The target is a putative anti-sigma-factor antagonist from Magnetofaba australis, with the sequence: MMSDSSIDIKISGRNVAITPRGKLSINNGFDETRPVLNQFRDEKAESIEVDLTHCTHIDSSGLGLLLMLQEACANKVRLLHPQPGVASVLKTALMERIMEVVA

The starting nanobody, numbered sequentially rather than by an antibody scheme, is: QVQLQESGGGLVQPGGSLRLSCAASGSISSINIMGWYRQTPGNQRELVATINIFGFAYYADSLKGRFTISRENAENTVYLQMNSLKPEDTAIYYCKYSQFRRGSPPDVYWGQGTQVTVSS

A model of the two together, with the target as the first chain:
């Protein structure tokens, strides 16, 4: 039985591309993102882009994961193409203050 | 300015437990991460665990299952519950506080450290 949620991660040097699908939460992305957090804890990633095109929902644990990705990145994490509901959550959580949100 | 106050270290027998705490005070940001690192002589500080304001906890792979990080956001206090302690857990444990303002990088603060010694 396939999960309704998944996450794809590509690491190329110090550049990371993350594509969550469905719900972004601790239950649906943490194990997959753990290598990114491990690899870039001390020597930061140059870029992290999270493509939110297919992300339908984000809860507080998902916001926590995004904040950990920002700590692992030397530059602002880029959050790409959030759907309206997710975009509203990001705005309410003030993520635009510390990350770049690209419509 | 942020000040960090650590407590809870000490001497314990193998298999025992300790609970560390660290309270942050001063100019606290609403977006922050707190955590614990540890250091043995001759080695660099290594991550133990972090937990952010949203409750997301992240642990070093080697410590998974024995340690639990938690926080009280209203008091800006982080805790580390350490169970099944082993002699190799002997180290100075440092509280780390990172807070985000506009732009990157975050402001980072370190505690003075608290000694944990696991010895029979």
């Amino acid at each position: 039985m396939m999960s309704d949620s998944s996450i794809d991660i590509k690491i190329s040097g110090r550049n990371v591309a993350i594509t969550p699908r469905g719900k972004l939460s601790i239950n649906n992305g943490f194990d997959e993102t753990r290598p990114v957090l491990n690899q870039f804890r001390d020597e930061k990633a140059e870029s992290i882009e999270v493509d939110l095109t297919h992300c339908t929902h984000i809860d507080s644990s998902g916001l926590g994961l995004l904040l950990m990705l920002q700590e692992a990145c030397a530059n602002k994490v880029r959050l790409l193409h959030p759907q309206p509901g997710v975009a509203s959550v990001l705005k309410t959580a003030l993520m635009e203050r510390i990350m770049e949100v690209v419509a | 300015q942020v000040q960090l106050q650590e407590s809870g270290g000490g001497l314990v027998q193998p298999g025992g437990s300790l609970r560390l705490s660290c309270a942050a005070s001063g100019s606290i940001s609403s977006i922050n991460i707190m955590g614990w690192y540890r250091q043995t002589p001759g080695n660099q500080r290594e991550l133990v665990a972090t937990i952010n304001i949203f409750g997301f906890a992240y642990y070093a792979d080697s410590l998974k299952g024995r340690f639990t990080i938690s926080r009280e956001n209203a008091e800006n206090t982080v805790y580390l519950q350490m169970n099944s302690l082993k002699p190799e857990d002997t180290a100075i444990y440092y509280c780390k506080y990172s807070q985000f303002r506009r732009g990157s990088p975050p402001d980072v603060y370190w505690g003075q450290g608290t000694q944990v010694t696991v010895s029979s």

All structures and outcomes described here are computed predictions, not measurements.

The first variant, S30Y/I51V/S98D/S104L, is predicted to be strongly unfavorable for binding. In the starting binder, Ser98 hydrogen-bonds to target Glu71 and Ser104 to the backbone of target Ala74, while Ser30 and Ile51 only graze the target. The variant cannot be placed reliably. Asp98 may repel Glu71, but no single substitution can be blamed.

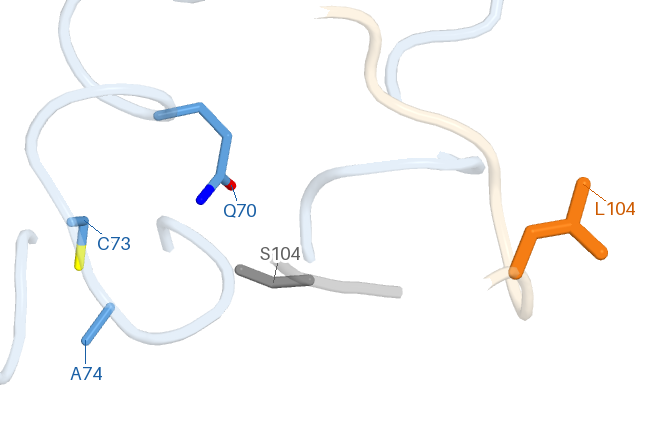
S104L is overlaid on the starting pose near target Gln70, Cys73 and Ala74, with the old side chain gray, the new one orange and target residues blue. These views use one predicted model apiece and draw its polar contacts as dashes; the discussion ignores those that don't recur across predictions.

With I31Y, predicted binding is essentially unaffected. Binder Ile31, in CDR1, rests against target Leu67 and Ile98. Tyrosine keeps Ile98 but trades Leu67 for hydrogen bonds to the backbone of target Ala93 and Leu94. Gain and loss may cancel, and the starting design remains the parent sequence.

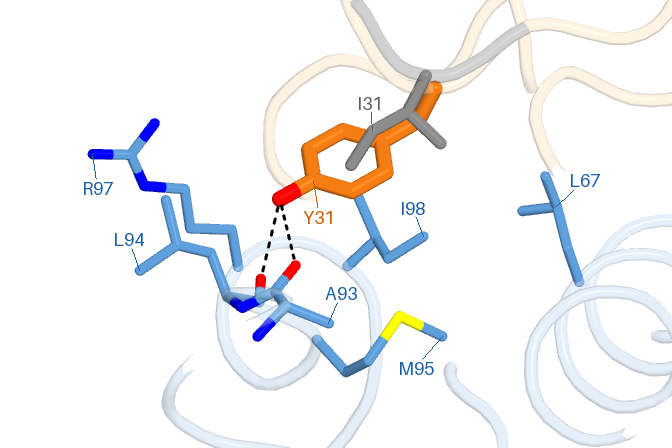
I31Y is shown with target Leu67, Ala93, Leu94 and Ile98.

Under N52D, binding is predicted to be far worse. Binder Asn52, in CDR2, hydrogen-bonds to the backbone of target Gly64 and lies against Leu67 and Met68. Aspartate yields no dependable pose, probably because burying a charge on this nonpolar surface is costly.

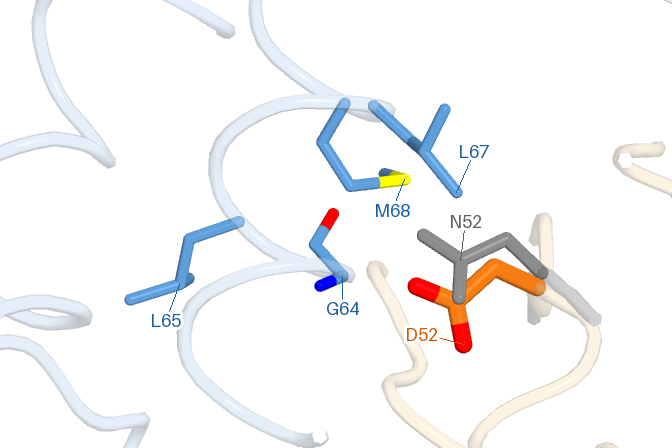
N52D is shown with target Gly64, Leu67 and Met68.

The model suggests that N52T raises affinity, and this variant becomes the parent sequence. Threonine gives up the hydrogen bond but still touches target Gly64, Leu67 and Met68. Binder Phe56 gains contact with target Ser61, and binder Tyr58 with Met68, while binder Ser104 loses its hydrogen bond. A compact, less polar side chain seems to suit this stretch of helix.

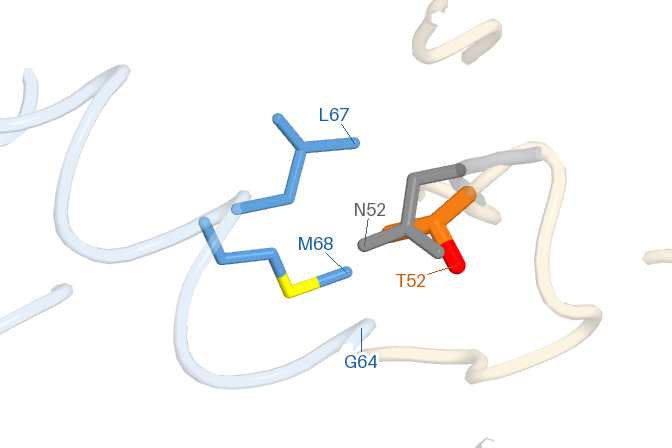
N52T is shown with target Gly64, Leu67 and Met68.

With F100P, predicted binding deteriorates relative to the parent sequence. Binder Phe100, in CDR3, spans target Leu67, Gln70, Glu71 and Ile98, whereas proline reaches only Ile98. The lost packing is a likely cause, and proline may also constrain the loop.

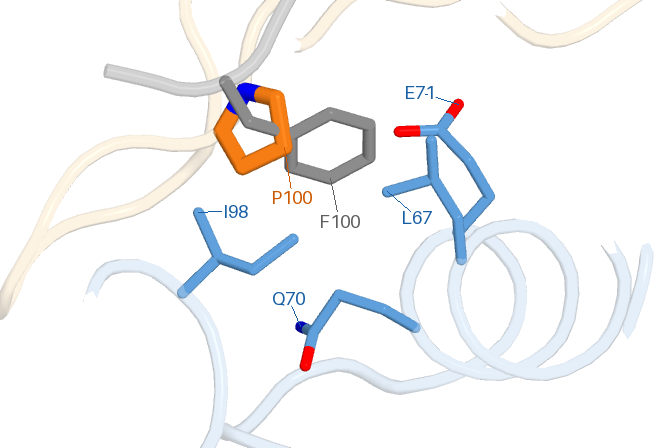
F100P is shown with target Leu67, Gln70, Glu71 and Ile98.

The computed effect of Y58R is unfavorable for binding. Binder Tyr58, in CDR2, lies against target Phe30, Arg34 and Met68 and hydrogen-bonds to Asn38. Arginine keeps that bond and the Met68 contact and reaches target Leu37, but loses Phe30. It also brings a positive charge close to Arg34, which probably repels it.

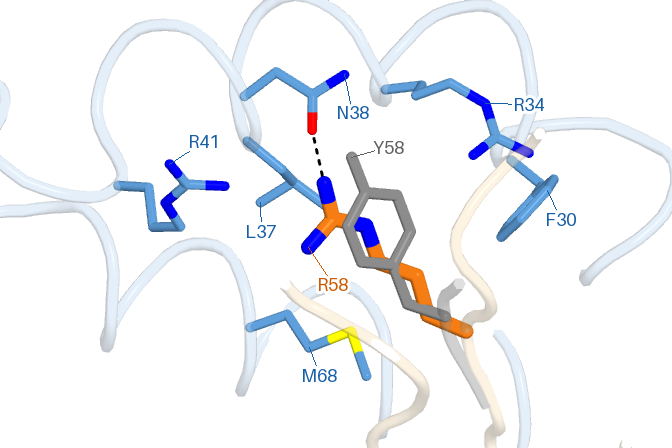
Y58R is shown with target Phe30, Arg34, Leu37, Asn38 and Met68.

In the case of I33L, predicted binding suffers. Both isomers at this CDR1 position touch target Leu67, Met68 and Glu71, and binder Thr50 even gains contact with Met68. The contacts do not explain the decline.

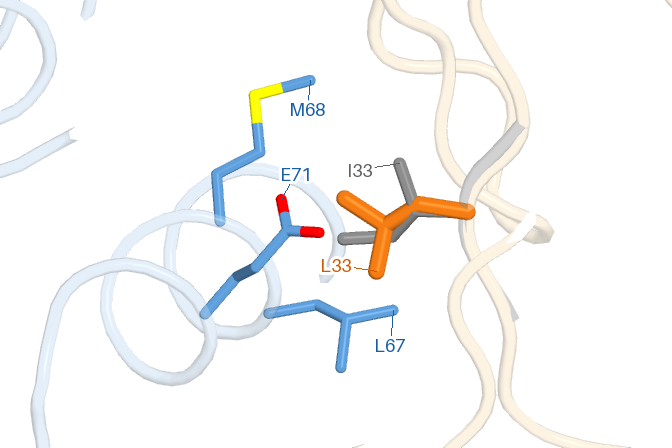
I33L is shown with target Leu67, Met68 and Glu71.

Under T52F, modelled binding is far worse. The ring still touches target Gly64 and Leu67 but loses Met68, and the nanobody shifts. Binder Ile33 parts from target Met68 and Glu71, and binder Phe54 from target Leu63. Some new contacts form, but binder Asp61 also approaches the like-charged target Asp31. Phenylalanine appears too bulky for this site.

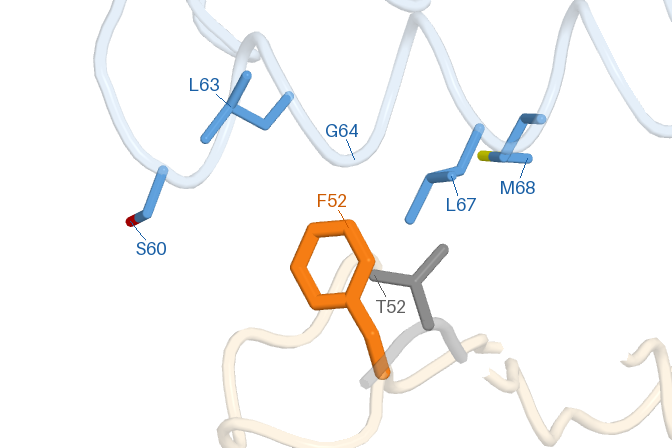
T52F is shown with target Leu63, Gly64, Leu67 and Met68.

The model suggests that I31F leaves affinity higher than before, and the substitution joins N52T in the parent sequence. Phenylalanine leaves target Leu67, keeps Ile98 and adds Leu94 and Met95. Binder Ser104 also gains a hydrogen bond to the backbone of target Cys73 and touches Ala74 and Asn75. Since tyrosine brings no gain, the benefit may depend on how a ring without a hydroxyl settles into this hydrophobic patch.

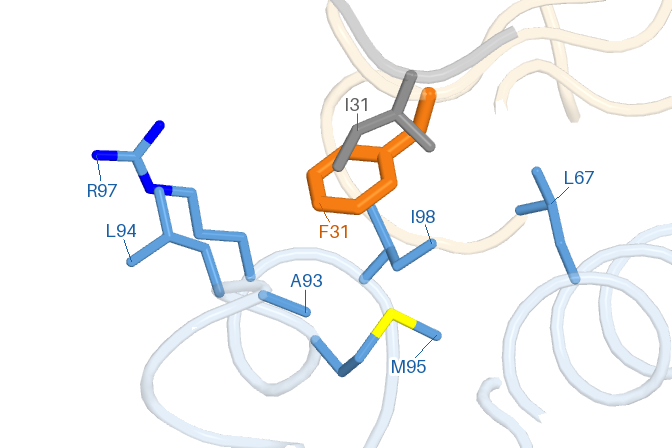
I31F is shown with target Leu67, Leu94, Met95 and Ile98.

With S29F, predicted binding falls below that of the parent sequence. Neither side chain at this CDR1 position makes lasting contact with the target. Elsewhere, binder Ser104 exchanges packing against target Ala74 for a hydrogen bond to its backbone, which offers no clear explanation.

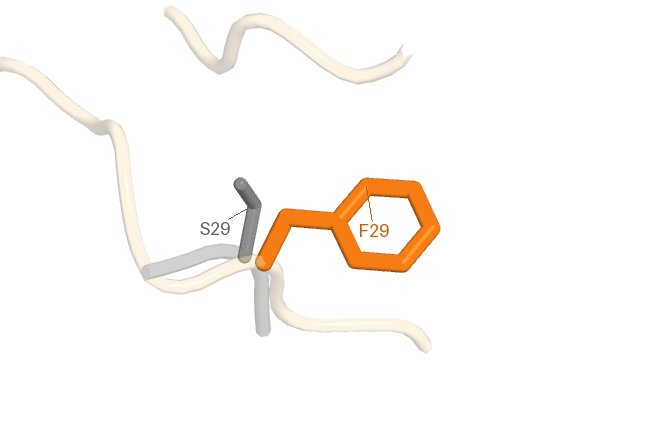
S29F is shown with no target residue near enough to draw.

The computed effect of S98T is about neutral, and the parent sequence keeps serine. Threonine at this CDR3 position preserves the hydrogen bond to target Glu71 and adds packing against it. That gain may be offset as binder Ser104 loses its contacts and binder Arg102 meets the like-charged target Arg97.

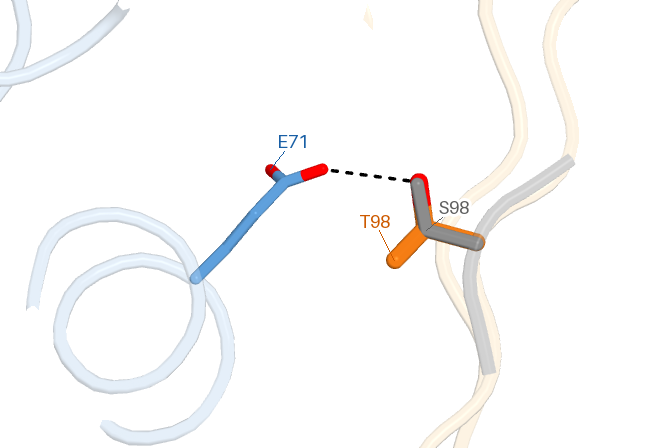
S98T is shown with target Glu71.

As for I53L/F54Y/K96S/R101L, predicted binding suffers greatly. In the parent sequence, Phe54 of CDR2 nestles against target Leu63, Gly64, Leu67 and Met95, and Lys96 of CDR3 forms a salt bridge with target Glu71. Binder Ile53 and Arg101 are peripheral. No reliable complex emerges for the variant. A buried hydroxyl or the removal of the salt bridge could be responsible, but neither is tested alone.

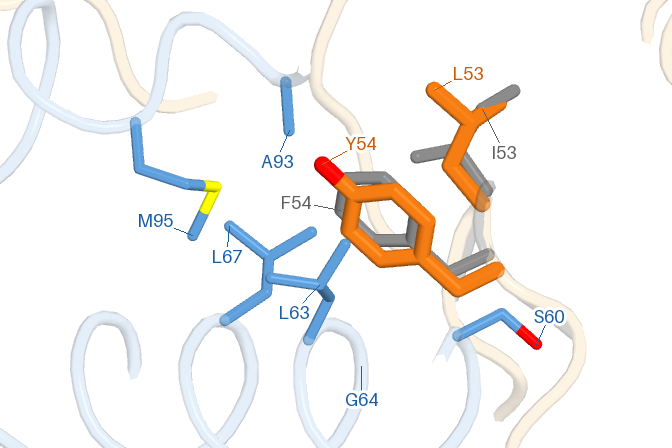
F54Y and I53L are overlaid on the parent pose near target Leu63, Gly64, Leu67 and Met95.

Under F56N, binding is expected to be far worse. Binder Phe56, in CDR2, fills a pocket formed by target Ile26, Phe30, Ser61, Gly64, Leu65 and Met68. Asparagine hydrogen-bonds to the Ser61 backbone but no longer reaches Ile26, Phe30 or Leu65. Binder Thr52 and Phe54 also lose target Leu67 and Met95, respectively. The new bond apparently cannot replace the hydrophobic packing.

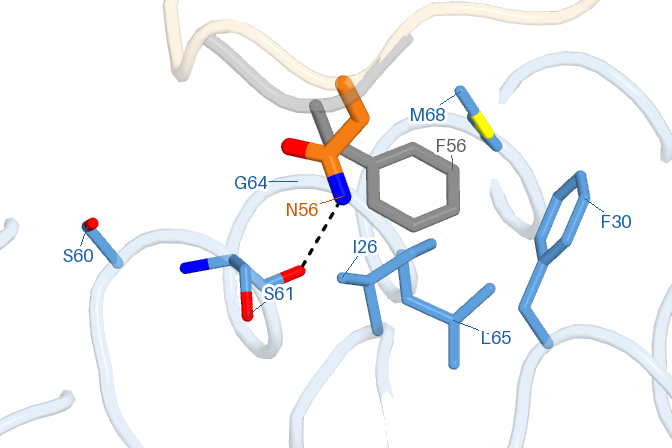
F56N is shown with target Ile26, Phe30, Ser61 and Leu65.

The model suggests that I33K/F56Y/Y58Q/R101F leaves affinity far lower than before. The variant has no trustworthy pose, so only the old contacts offer clues. Lysine brings charge to a site beside target Leu67 and Met68, and tyrosine adds a hydroxyl at the hydrophobic pocket. Glutamine removes a ring lying against target Phe30, Arg34 and Leu37, while binder Arg101 has little contact to lose. Any of these changes may contribute.

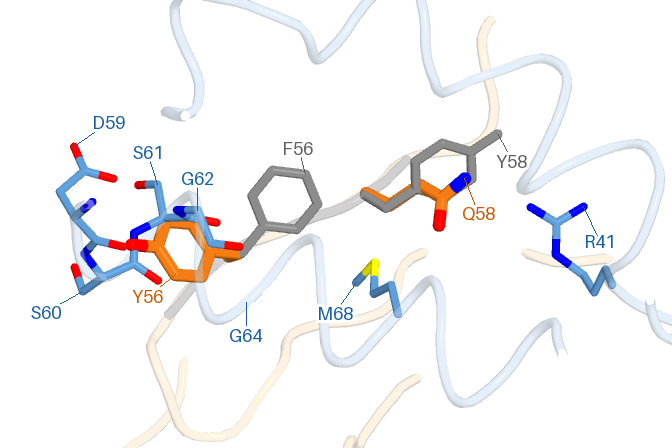
F56Y and Y58Q are overlaid on the parent pose near target Arg41, Ser61, Gly64 and Met68.

With S29F/F31H/Y58F/S98T, predicted binding improves over the parent sequence, and all four substitutions are carried forward. Binder His31 keeps target Leu94 and Ile98, exchanges Met95 for Leu67 and hydrogen-bonds to the Ala93 backbone. Binder Phe58 stays against target Arg34, Leu37 and Met68, but loses Phe30 and the hydrogen bonds to Asn38 and Arg41. Binder Thr98 again adds packing against target Glu71, while binder Phe29 makes no lasting contact.

Elsewhere, binder Tyr37 reaches target Arg41 and binder Phe54 reaches target Ala93, although binder Ser104 disengages and binder Arg102 nears target Arg97. Alone, S29F is predicted to be unfavorable and S98T neutral, so the gain may come from F31H, Y58F or the combination.

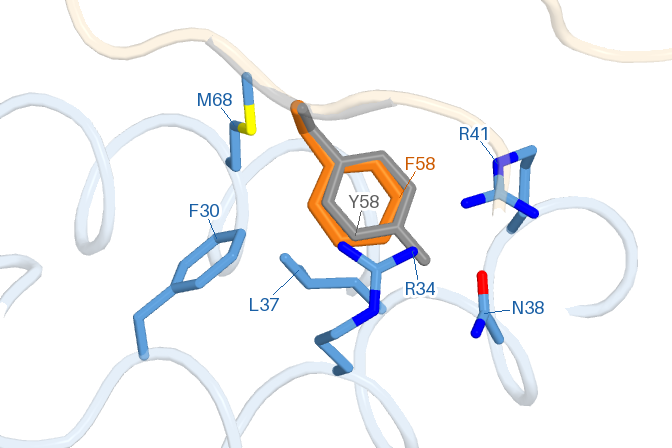
Y58F is shown with target Phe30, Arg34, Leu37, Asn38 and Arg41.

The computed effect of F56V is strongly unfavorable for binding. The nanobody can no longer be positioned with confidence. Valine is hydrophobic but probably too short to reach target Ile26, Phe30 and Leu65 as phenylalanine does. Together with F56N, this suggests that the pocket needs a side chain large enough to fill it.

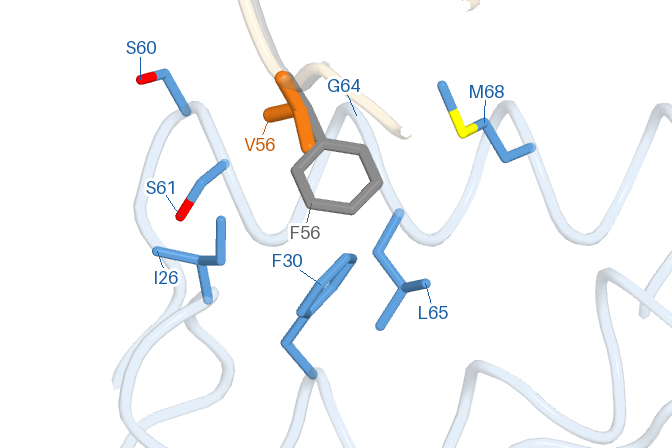
F56V is overlaid on the parent pose near target Ile26, Phe30, Leu65 and Met68.

In the case of T52Q/F54S/Y59W/R101P, predicted binding suffers severely. No credible pose results. Glutamine may crowd the threonine's site over target Gly64, and serine removes the ring that covers target Leu63, Leu67 and Met95. In the parent sequence, Tyr59 bonds to target Arg34 through its backbone and Arg101 only brushes target Ile98. The individual effects cannot be separated.

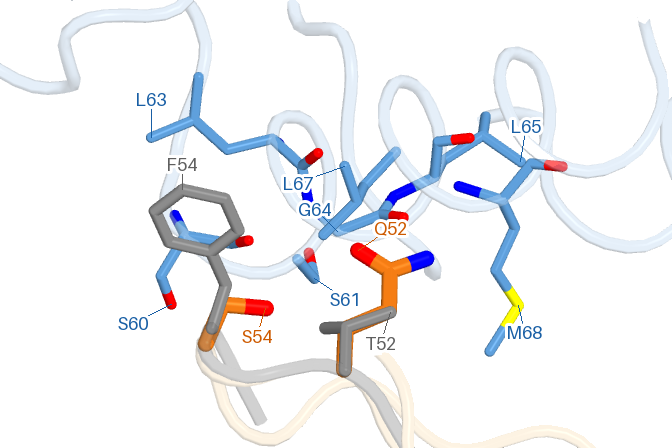
F54S and T52Q are overlaid on the parent pose near target Leu63, Gly64, Leu67 and Met68.

The best design overall is S29F/I31H/N52T/Y58F/S98T, which has a confidently modelled interface and is predicted to bind far better than the starting nanobody. Its sequence is: QVQLQESGGGLVQPGGSLRLSCAASGSIFSHNIMGWYRQTPGNQRELVATITIFGFAFYADSLKGRFTISRENAENTVYLQMNSLKPEDTAIYYCKYTQFRRGSPPDVYWGQGTQVTVSS

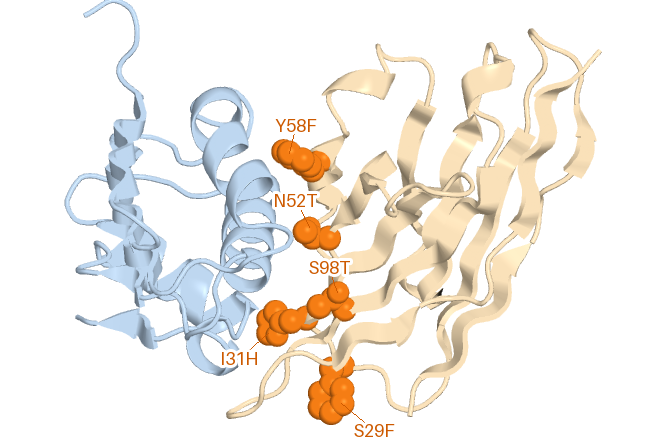
The final complex has the target in pale blue, the binder in pale orange and the side chains that differ from the start as orange spheres.

The predictions favor a binder that covers the target helix around Gly64, Leu67 and Met68 with closely fitting, largely nonpolar side chains. In the binder's CDR2, this means compact, neutral threonine at 52, pocket-filling phenylalanine at 56 and an uncharged aromatic ring at 58. Phe54 also packs extensively, though it is never varied alone. Around this core, the binder does better with isoleucine than leucine at 33, and with phenylalanine than proline at 100. Position 31 favors phenylalanine, or histidine alongside its accompanying substitutions. At the polar rim, the best design pairs binder Asp61 with target Arg34, and binder Lys96 and Thr98 with target Glu71. The predictions argue against negative charge or bulk at binder position 52, a small side chain at 56 and a positive charge at 58.